Target, an XRE family transcriptional regulator: MPYSQDIIDKIGETPKSLGNQLGRWAIYHDFSVVRIAKALGVTRQTVYNWFLGKDIFPAYRDRAEWMLKILQSSHNAEDAWRKVCKDLNLEP

Starting nanobody, numbered sequentially along the chain: EVQLVESGGGVVQPGGSLRLSCVASRITSSIWFMAWYRQTPGNQRDWLATIVDEDDTAYADSVKGRFTVSRDNAKNTVYLQMNSLRPEDTALYYCRDGLDRYWGQGTLVTVSS

Predicted starting complex, target first:
Amino acid sequence: MPYSQDIIDKIGETPKSLGNQLGRWAIYHDFSVVRIAKALGVTRQTVYNWFLGKDIFPAYRDRAEWMLKILQSSHNAEDAWRKVCKDLNLEP
Amino acid sequence: EVQLVESGGGVVQPGGSLRLSCVASRITSSIWFMAWYRQTPGNQRDWLATIVDEDDTAYADSVKGRFTVSRDNAKNTVYLQMNSLRPEDTALYYCRDGLDRYWGQGTLVTVSS
């Protein structure tokens, strides 16, 4: 599901942070918040709050950085999801 | 509608450098993403680099360390600095808008003795 223009605009207006970076790359690949939340073991609302600049607790920082590296090294959303599933031994 | 014009292509010797430019008309978004691709005859376009913010970039392994993408928001321009060029870098280079997925017409780079 594509990101709404309202969310895209809010992310674009938010100062840079790890969470905001993650949001920009998620938009670039059209990679869903649901998949990010599932992969990181957090709620969708937590992911949206990170996109909008809320600090990422230290316990999640390594996971967020890992996700960012996958998005930055992937060709598209499905390529990224395949890598996530391989790394986490998740069923597709 | 986003309009994209690439320039800066030419003929260079191996080991040489070129800087490509992509001028974009950014219509309404507070976000703009740009990417560089290249294409050789008979092949699909290969992704090279993406910029999602001034210091937020990613590169294909084949060009990492040699190519640098950057942008100048005041000029609505994205650059691709290409160093240590090799004959296999010979291709038609395209910029692409990452949101609306429009392509430019391309600029030709030839690396040969």
């Amino acid at each position: 599901m594509p990101y709404s223009q309202d969310i895209i605009d809010k992310i674009g207006e938010t100062p840079k942070s790890l969470g905001n970076q993650l949001g920009r790359w998620a938009i670039y690949h059209d990679f869903s918040v649901v998949r990010i939340a599932k992969a990181l073991g957090v709620t969708r609302q937590t992911v949206y709050n990170w996109f909008l600049g809320k600090d990422i607790f230290p316990a999640y920082r390594d996971r967020a950085e890992w996700m960012l590296k996958i998005l930055q090294s992937s060709h598209n959303a499905e390529d990224a999801w395949r890598k996530v599933c391989k790394d986490l031994n998740l069923e597709p | 509608e986003v309009q994209l014009v690439e320039s800066g292509g030419g003929v260079v010797q191996p080991g040489g450098s070129l800087r490509l430019s992509c001028v974009a008309s950014r219509i309404t978004s507070s976000i703009w993403f740009m990417a560089w691709y290249r294409q050789t005859p008979g092949n699909q376009r290969d992704w090279l680099a993406t910029i999602v913010d001034e210091d937020d970039t990613a590169y294909a392994d084949s060009v990492k360390g040699r190519f640098t993408v950057s942008r100048d928001n005041a000029k609505n321009t994205v650059y691709l600095q290409m160093n240590s060029l090799r004959p296999e870098d010979t291709a038609l280079y395209y910029c692409r808008d990452g949101l609306d997925r429009y392509w430019g017409q391309g600029t030709l780079v030839t690396v040969s003795s």

All structures and outcomes here are computed predictions, and none was tested experimentally.

Round 1. Grafting S29D/I31L/R101K onto the starting design greatly loosened its predicted grip. In CDR1, I31 had rested against target I8, I11 and G12, while S29 and R101 made only glancing contact. The variant could not be placed reliably, so the cause stayed unclear and the starting design remained the baseline.

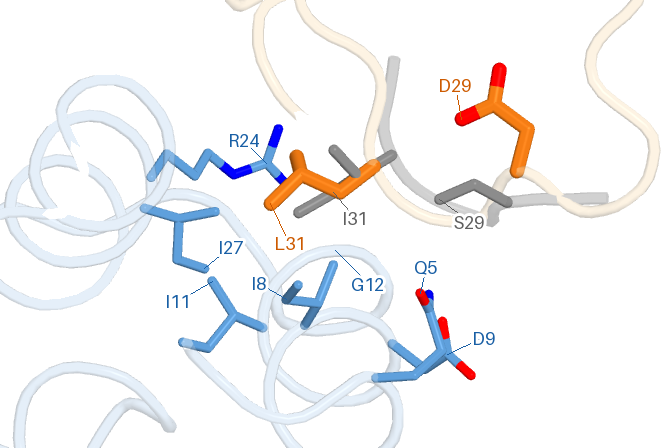
I31L and S29D near target I8, D9 and G12, with old side chains gray, new ones orange and target residues blue. Each close-up shows one of several predicted models, with close polar atoms joined by dashes; the text follows the consensus of the predictions, so the two can differ.

Round 2. Against the target, V52I/L99I was predicted to perform better than the baseline. In CDR2, I52 kept valine's packing against target R24, W25 and Y28 but lost the backbone hydrogen bond to R24, while I99 in CDR3 only brushed the target. Binder D53 gained a salt bridge to target K16, and R101 a hydrogen bond to the target Y28 backbone, so the benefit may have been indirect. Both swaps were kept.

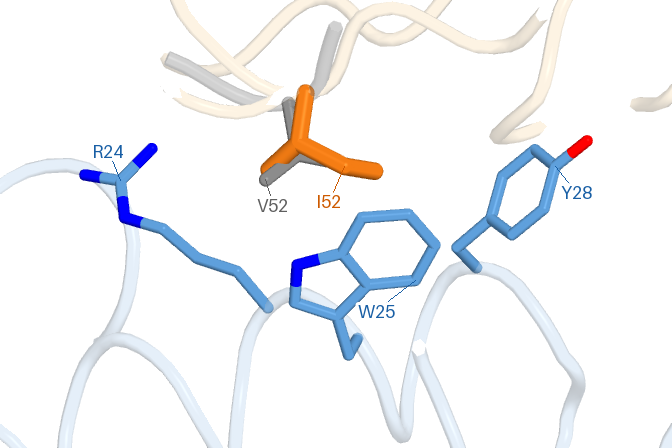
V52I beside target R24, W25 and Y28.

Round 3. The modelled grip of the A58G variant tightened. Alanine had leaned on target W25, whereas glycine only grazed W25 and Q72. Removing the methyl group may have let the binder settle closer, since its framework W47 now met target S74 and H75. This became the baseline.

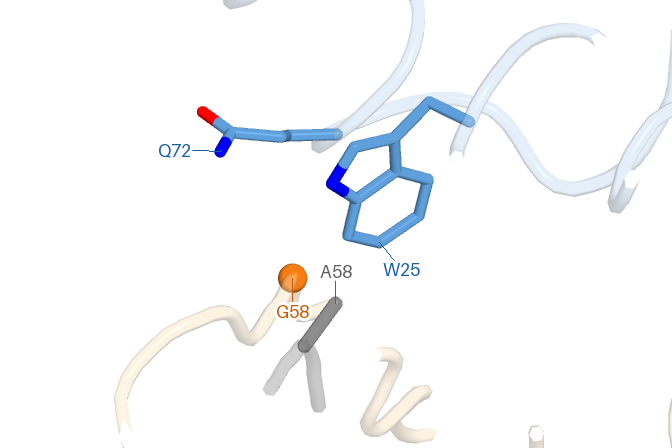
A58G beside target W25 and Q72.

Round 4. The entry for I52W/D53R/D56Q was a large predicted regression, with no dependable binding arrangement. Tryptophan may have crowded the site of I52 against target R24, W25 and Y28, and arginine reversed the charge that had paired with target K16. Binder D56 had also hydrogen-bonded to target Q21, W25 and Q72, so any of the swaps could have hurt. None was kept.

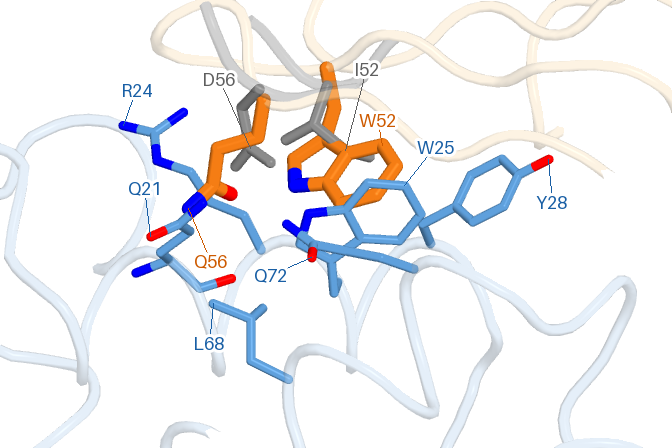
I52W and D56Q laid onto the earlier pose, near target Q21, R24, W25 and Y28.

Round 5. Grafting G58L/R101L onto the baseline sharply loosened its expected grip and left its placement uncertain. Both original residues had made only light contact, G58 with target W25 and Q72, and R101 with target Y28 and D30. Given round 3, leucine was plausibly too bulky at 58. The baseline stood.

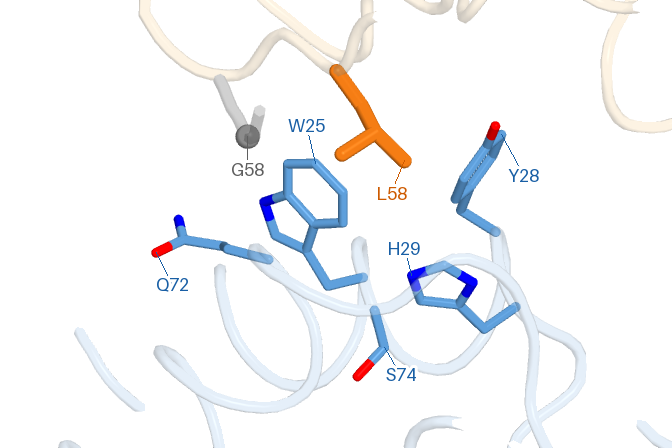
G58L near target W25, Y28 and Q72.

Round 6. Against the target, I31L/D53E/D55Y performed worse in the prediction and was dropped. Residue 31 shifted from target I8 and G12 to G12 and R24. The longer E53 kept its charge but lost the salt bridge to target K16, suggesting that reach mattered. Position 55 had no stable contact before or after.

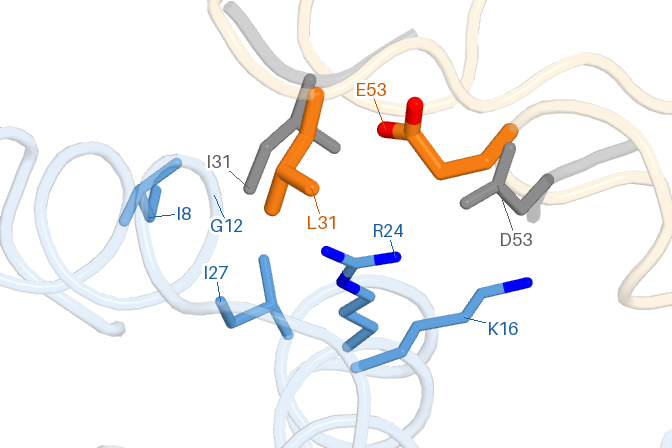
I31L and D53E near target I8, G12, K16 and R24.

Round 7. The computed grip of A35Y/G58T/Y59H loosened greatly, and no credible complex emerged. Binder A35 had sat against target Y28, and G58 close to target W25, so larger side chains may not have fitted. Y59 had only skimmed target Q72 and S73. The swaps were discarded.

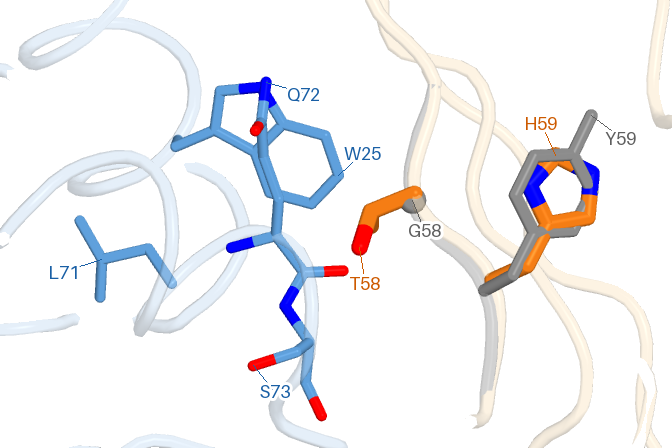
G58T and Y59H laid onto the earlier pose, near target W25, Q72 and S73.

Round 8. The entry for E54D/R101K was a predicted improvement on the baseline. Neither new residue held a lasting contact. Elsewhere, binder D53 moved its salt bridge from target K16 to R24, I31 replaced F33 against that arginine, and S30 hydrogen-bonded to target D9. The gain may have come from this rearrangement, and both swaps were carried forward.

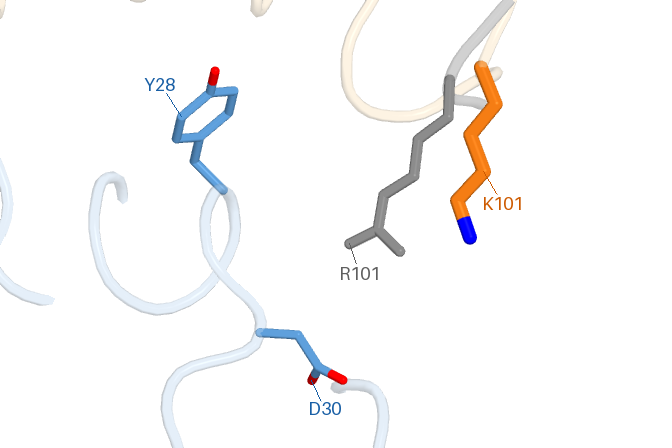
R101K near target Y28 and D30.

Round 9. Grafting I52V/T57R/G58S onto the baseline loosened its predicted grip severely, leaving no reliable pose. Valine at 52 had been compatible with the starting interface, so added bulk at 57 and 58, beside target W25 and Q72, seemed the likelier cause. The baseline was retained.

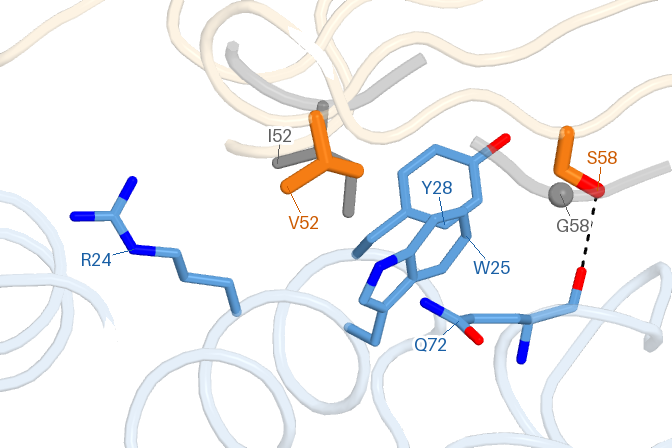
I52V and G58S near target R24, W25, Y28 and Q72.

Round 10. Against the target, W32R/F33I/M34T was computed to perform better and became the baseline. F33 had touched target I27 and Y28, while the smaller I33 kept only Y28. Positions 32 and 34 remained without steady contacts. Binder S30 exchanged its hydrogen bond to target D9 for packing against G12, and K101 bonded to the target Y28 backbone. These shifts did not single out one swap.

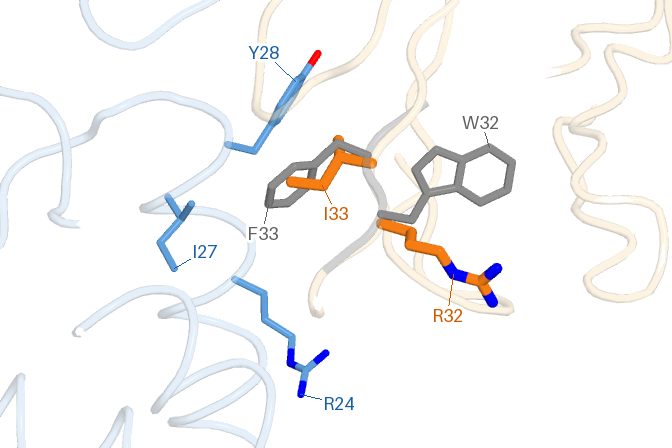
F33I and W32R with target R24, I27 and Y28.

Round 11. The expected grip of I31Y/T50F/G98L loosened drastically, with no trustworthy placement. I31 had fitted against target I8, G12 and R24, and T50 against target W25 and Y28, hydrogen-bonding to the latter. Phenylalanine lacks threonine's hydroxyl, and every swap added bulk where space was probably limited. All were dropped.

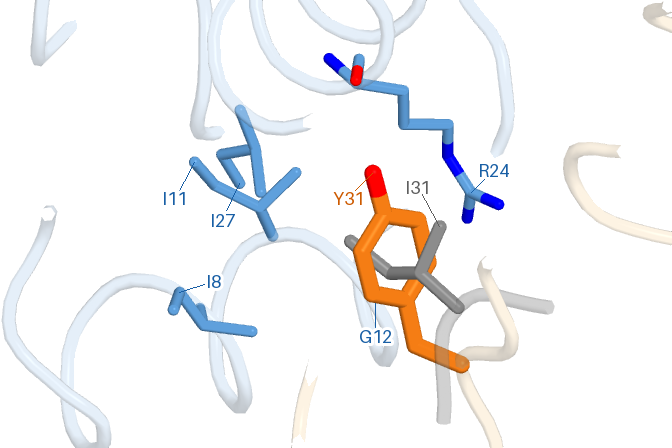
I31Y near target I8, G12 and R24.

Round 12. The entry for D56N was a predicted regression. The amide preserved hydrogen bonds to target W25 and Q72 but lost both bonding and packing with target Q21. Because asparagine nearly matches aspartate in size, this lone swap pointed to a preference for the carboxylate, a stronger hydrogen-bond acceptor. D56 stayed.

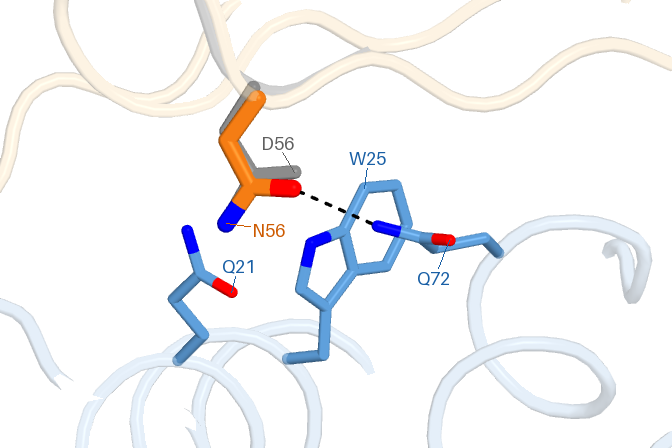
D56N beside target Q21, W25 and Q72.

Round 13. Grafting I31L/D56L onto the baseline greatly loosened its modelled grip. L56 lay against target K16, Q21 and W25, but its hydrocarbon side chain could replace none of aspartate's hydrogen bonds, probably a major cost. L31 traded target G12 for I27, binder S30 also left G12, and Y59 lost a backbone hydrogen bond to target Q72. Neither swap was kept.

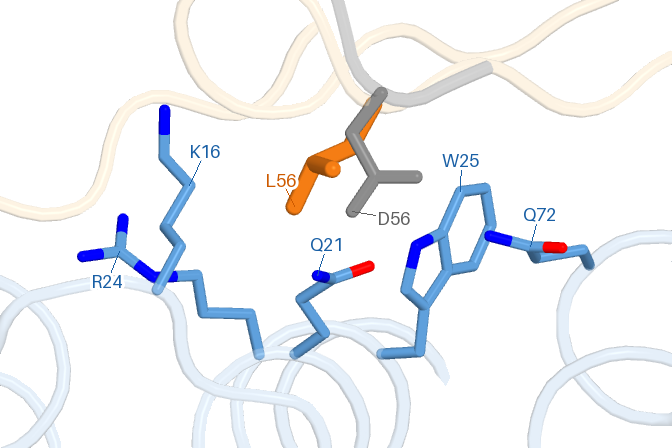
D56L near target K16, Q21, W25 and Q72.

Round 14. Against the target, D56E/G98A was predicted to perform far worse and was discarded. E56 reached target K16 for a salt bridge but gave up hydrogen bonds to Q21 and Q72, while A98 pressed against target Y28. Binder Y59 and K101 lost their bonds to the target backbone, suggesting that the larger side chains had nudged the interface out of register.

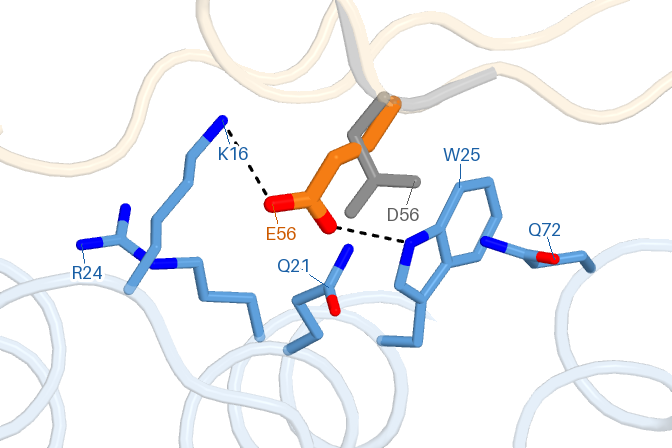
D56E near target K16, Q21, W25 and Q72.

Round 15. The computed grip of S30N/I31L/D100N loosened. N30 still touched target G12, and position 100 remained unengaged. L31 shifted its packing from target G12 and R24 to I27, though it gained a backbone hydrogen bond to R24. Binder Y37 gained a bond to target Y28 as K101 lost one. Leucine's different branching may have fitted less well, and the baseline stood.

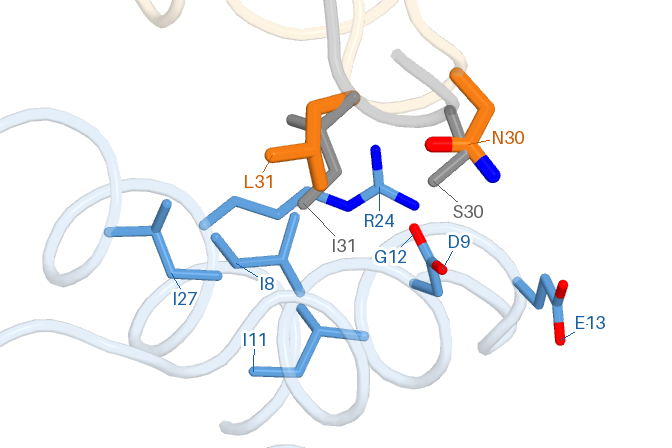
I31L and S30N near target I8, G12, R24 and I27.

Round 16. The entry for D53N/G58Y/Y59H was a large predicted regression without a convincing pose. The swaps neutralized the partner of target R24, put a ring beside target W25, and altered the residue whose backbone paired with target Q72. Any could have contributed, and none was retained.

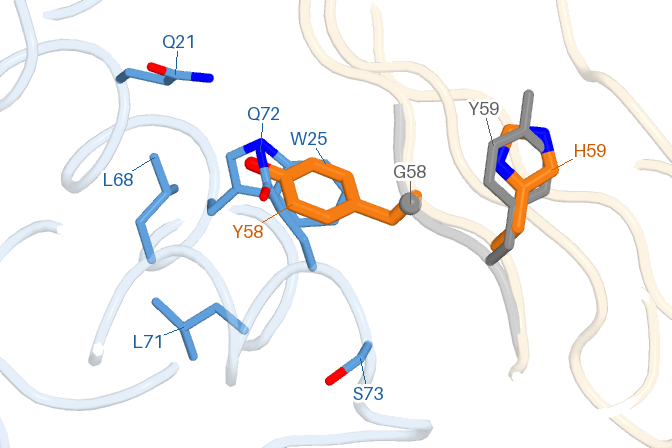
G58Y and Y59H laid onto the earlier pose, near target W25, Q72 and S73.

Round 17. Grafting D55S onto the baseline left its predicted grip essentially unchanged. D55 by now formed a salt bridge with target K16, which serine lost at little apparent cost, perhaps because water competes well for peripheral charges. The baseline kept D55.

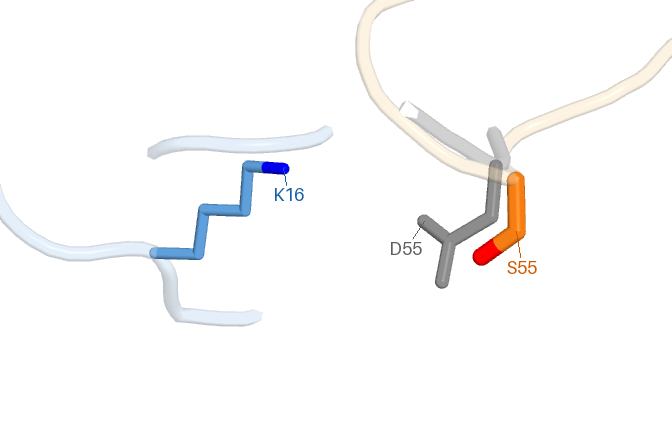
D55S near target K16.

Round 18. Against the target, T57S/G98D performed worse in the prediction and was dropped. S57 brushed target W25 and Q72 as threonine had. D98 and binder I52 came against target Y28, while K101 lost its bond to that residue's backbone. Placing a carboxylate against an aromatic residue may have been the penalty.

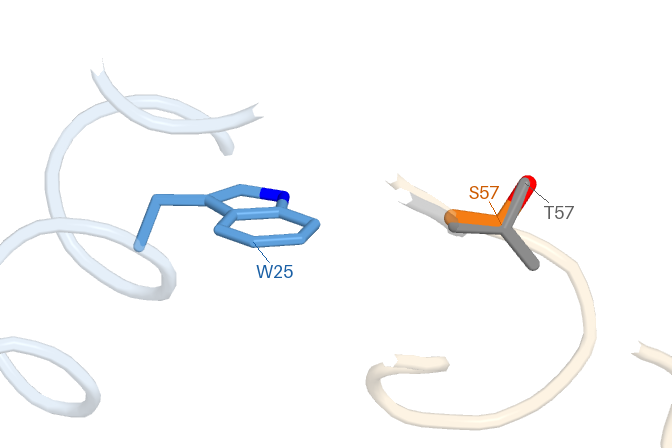
T57S near target W25.

Round 19. The modelled grip of I33Y/G58M/Y59L loosened greatly. Y33 spread across target R24, I27 and Y28, and M58 across target W25, Q72 and S73. However, residue 59 lost its backbone bond to target Q72, S30 and I31 left target G12, and I31 also left R24. The added bulk seemed to displace existing contacts, and the swaps were rejected.

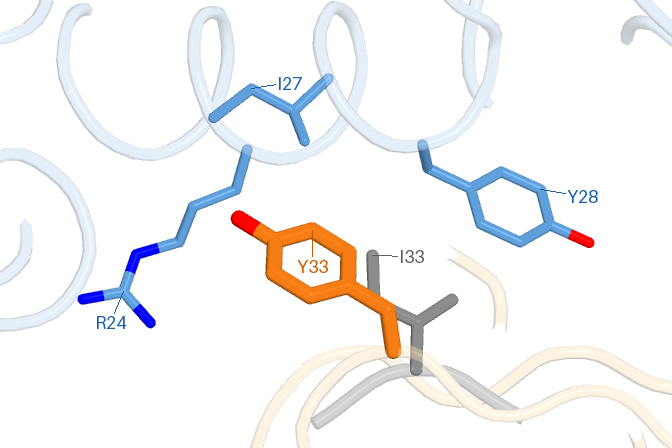
I33Y beside target R24, I27 and Y28.

The best design came from round 10, carried W32R/F33I/M34T/V52I/E54D/A58G/L99I/R101K, and was predicted to bind far better than the start: EVQLVESGGGVVQPGGSLRLSCVASRITSSIRITAWYRQTPGNQRDWLATIIDDDDTGYADSVKGRFTVSRDNAKNTVYLQMNSLRPEDTALYYCRDGIDKYWGQGTLVTVSS

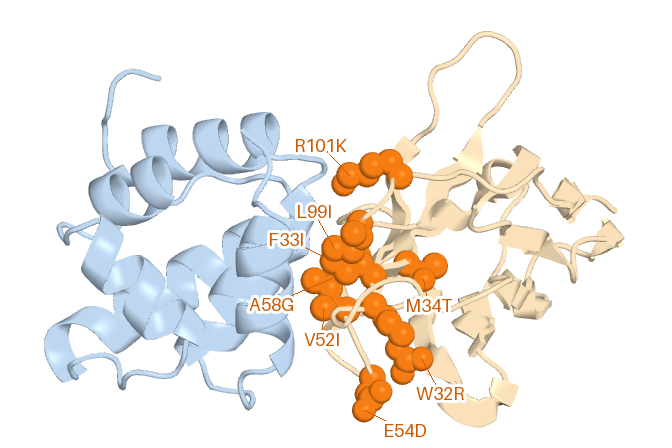
The final complex, with the target pale blue, the binder pale orange and side chains that differ from the start as orange spheres.

Overall, the predictions favored a binder that fitted closely around target R24, W25 and Y28. Single swaps supported aspartate at binder position 56, hydrogen-bonding to target Q21, W25 and Q72, and glycine at 58, apparently letting W47 reach target S74 and H75. With less direct evidence, they favored branched side chains for packing: I31 against target I8, G12 and R24, I33 against Y28, I52 against R24 and W25, and T50 adding a hydrogen bond to Y28. An acidic D53 paired with target R24, while Y59 and K101 bonded to the target backbone. The D55 salt bridge appeared dispensable.

The predictions argued against neutralizing D56 and, from combined swaps only, against lengthening it, replacing I31 or D53, or adding bulk at binder positions 35, 50, 58 and 98. Extra packing did not help when established hydrogen bonds were lost along with it.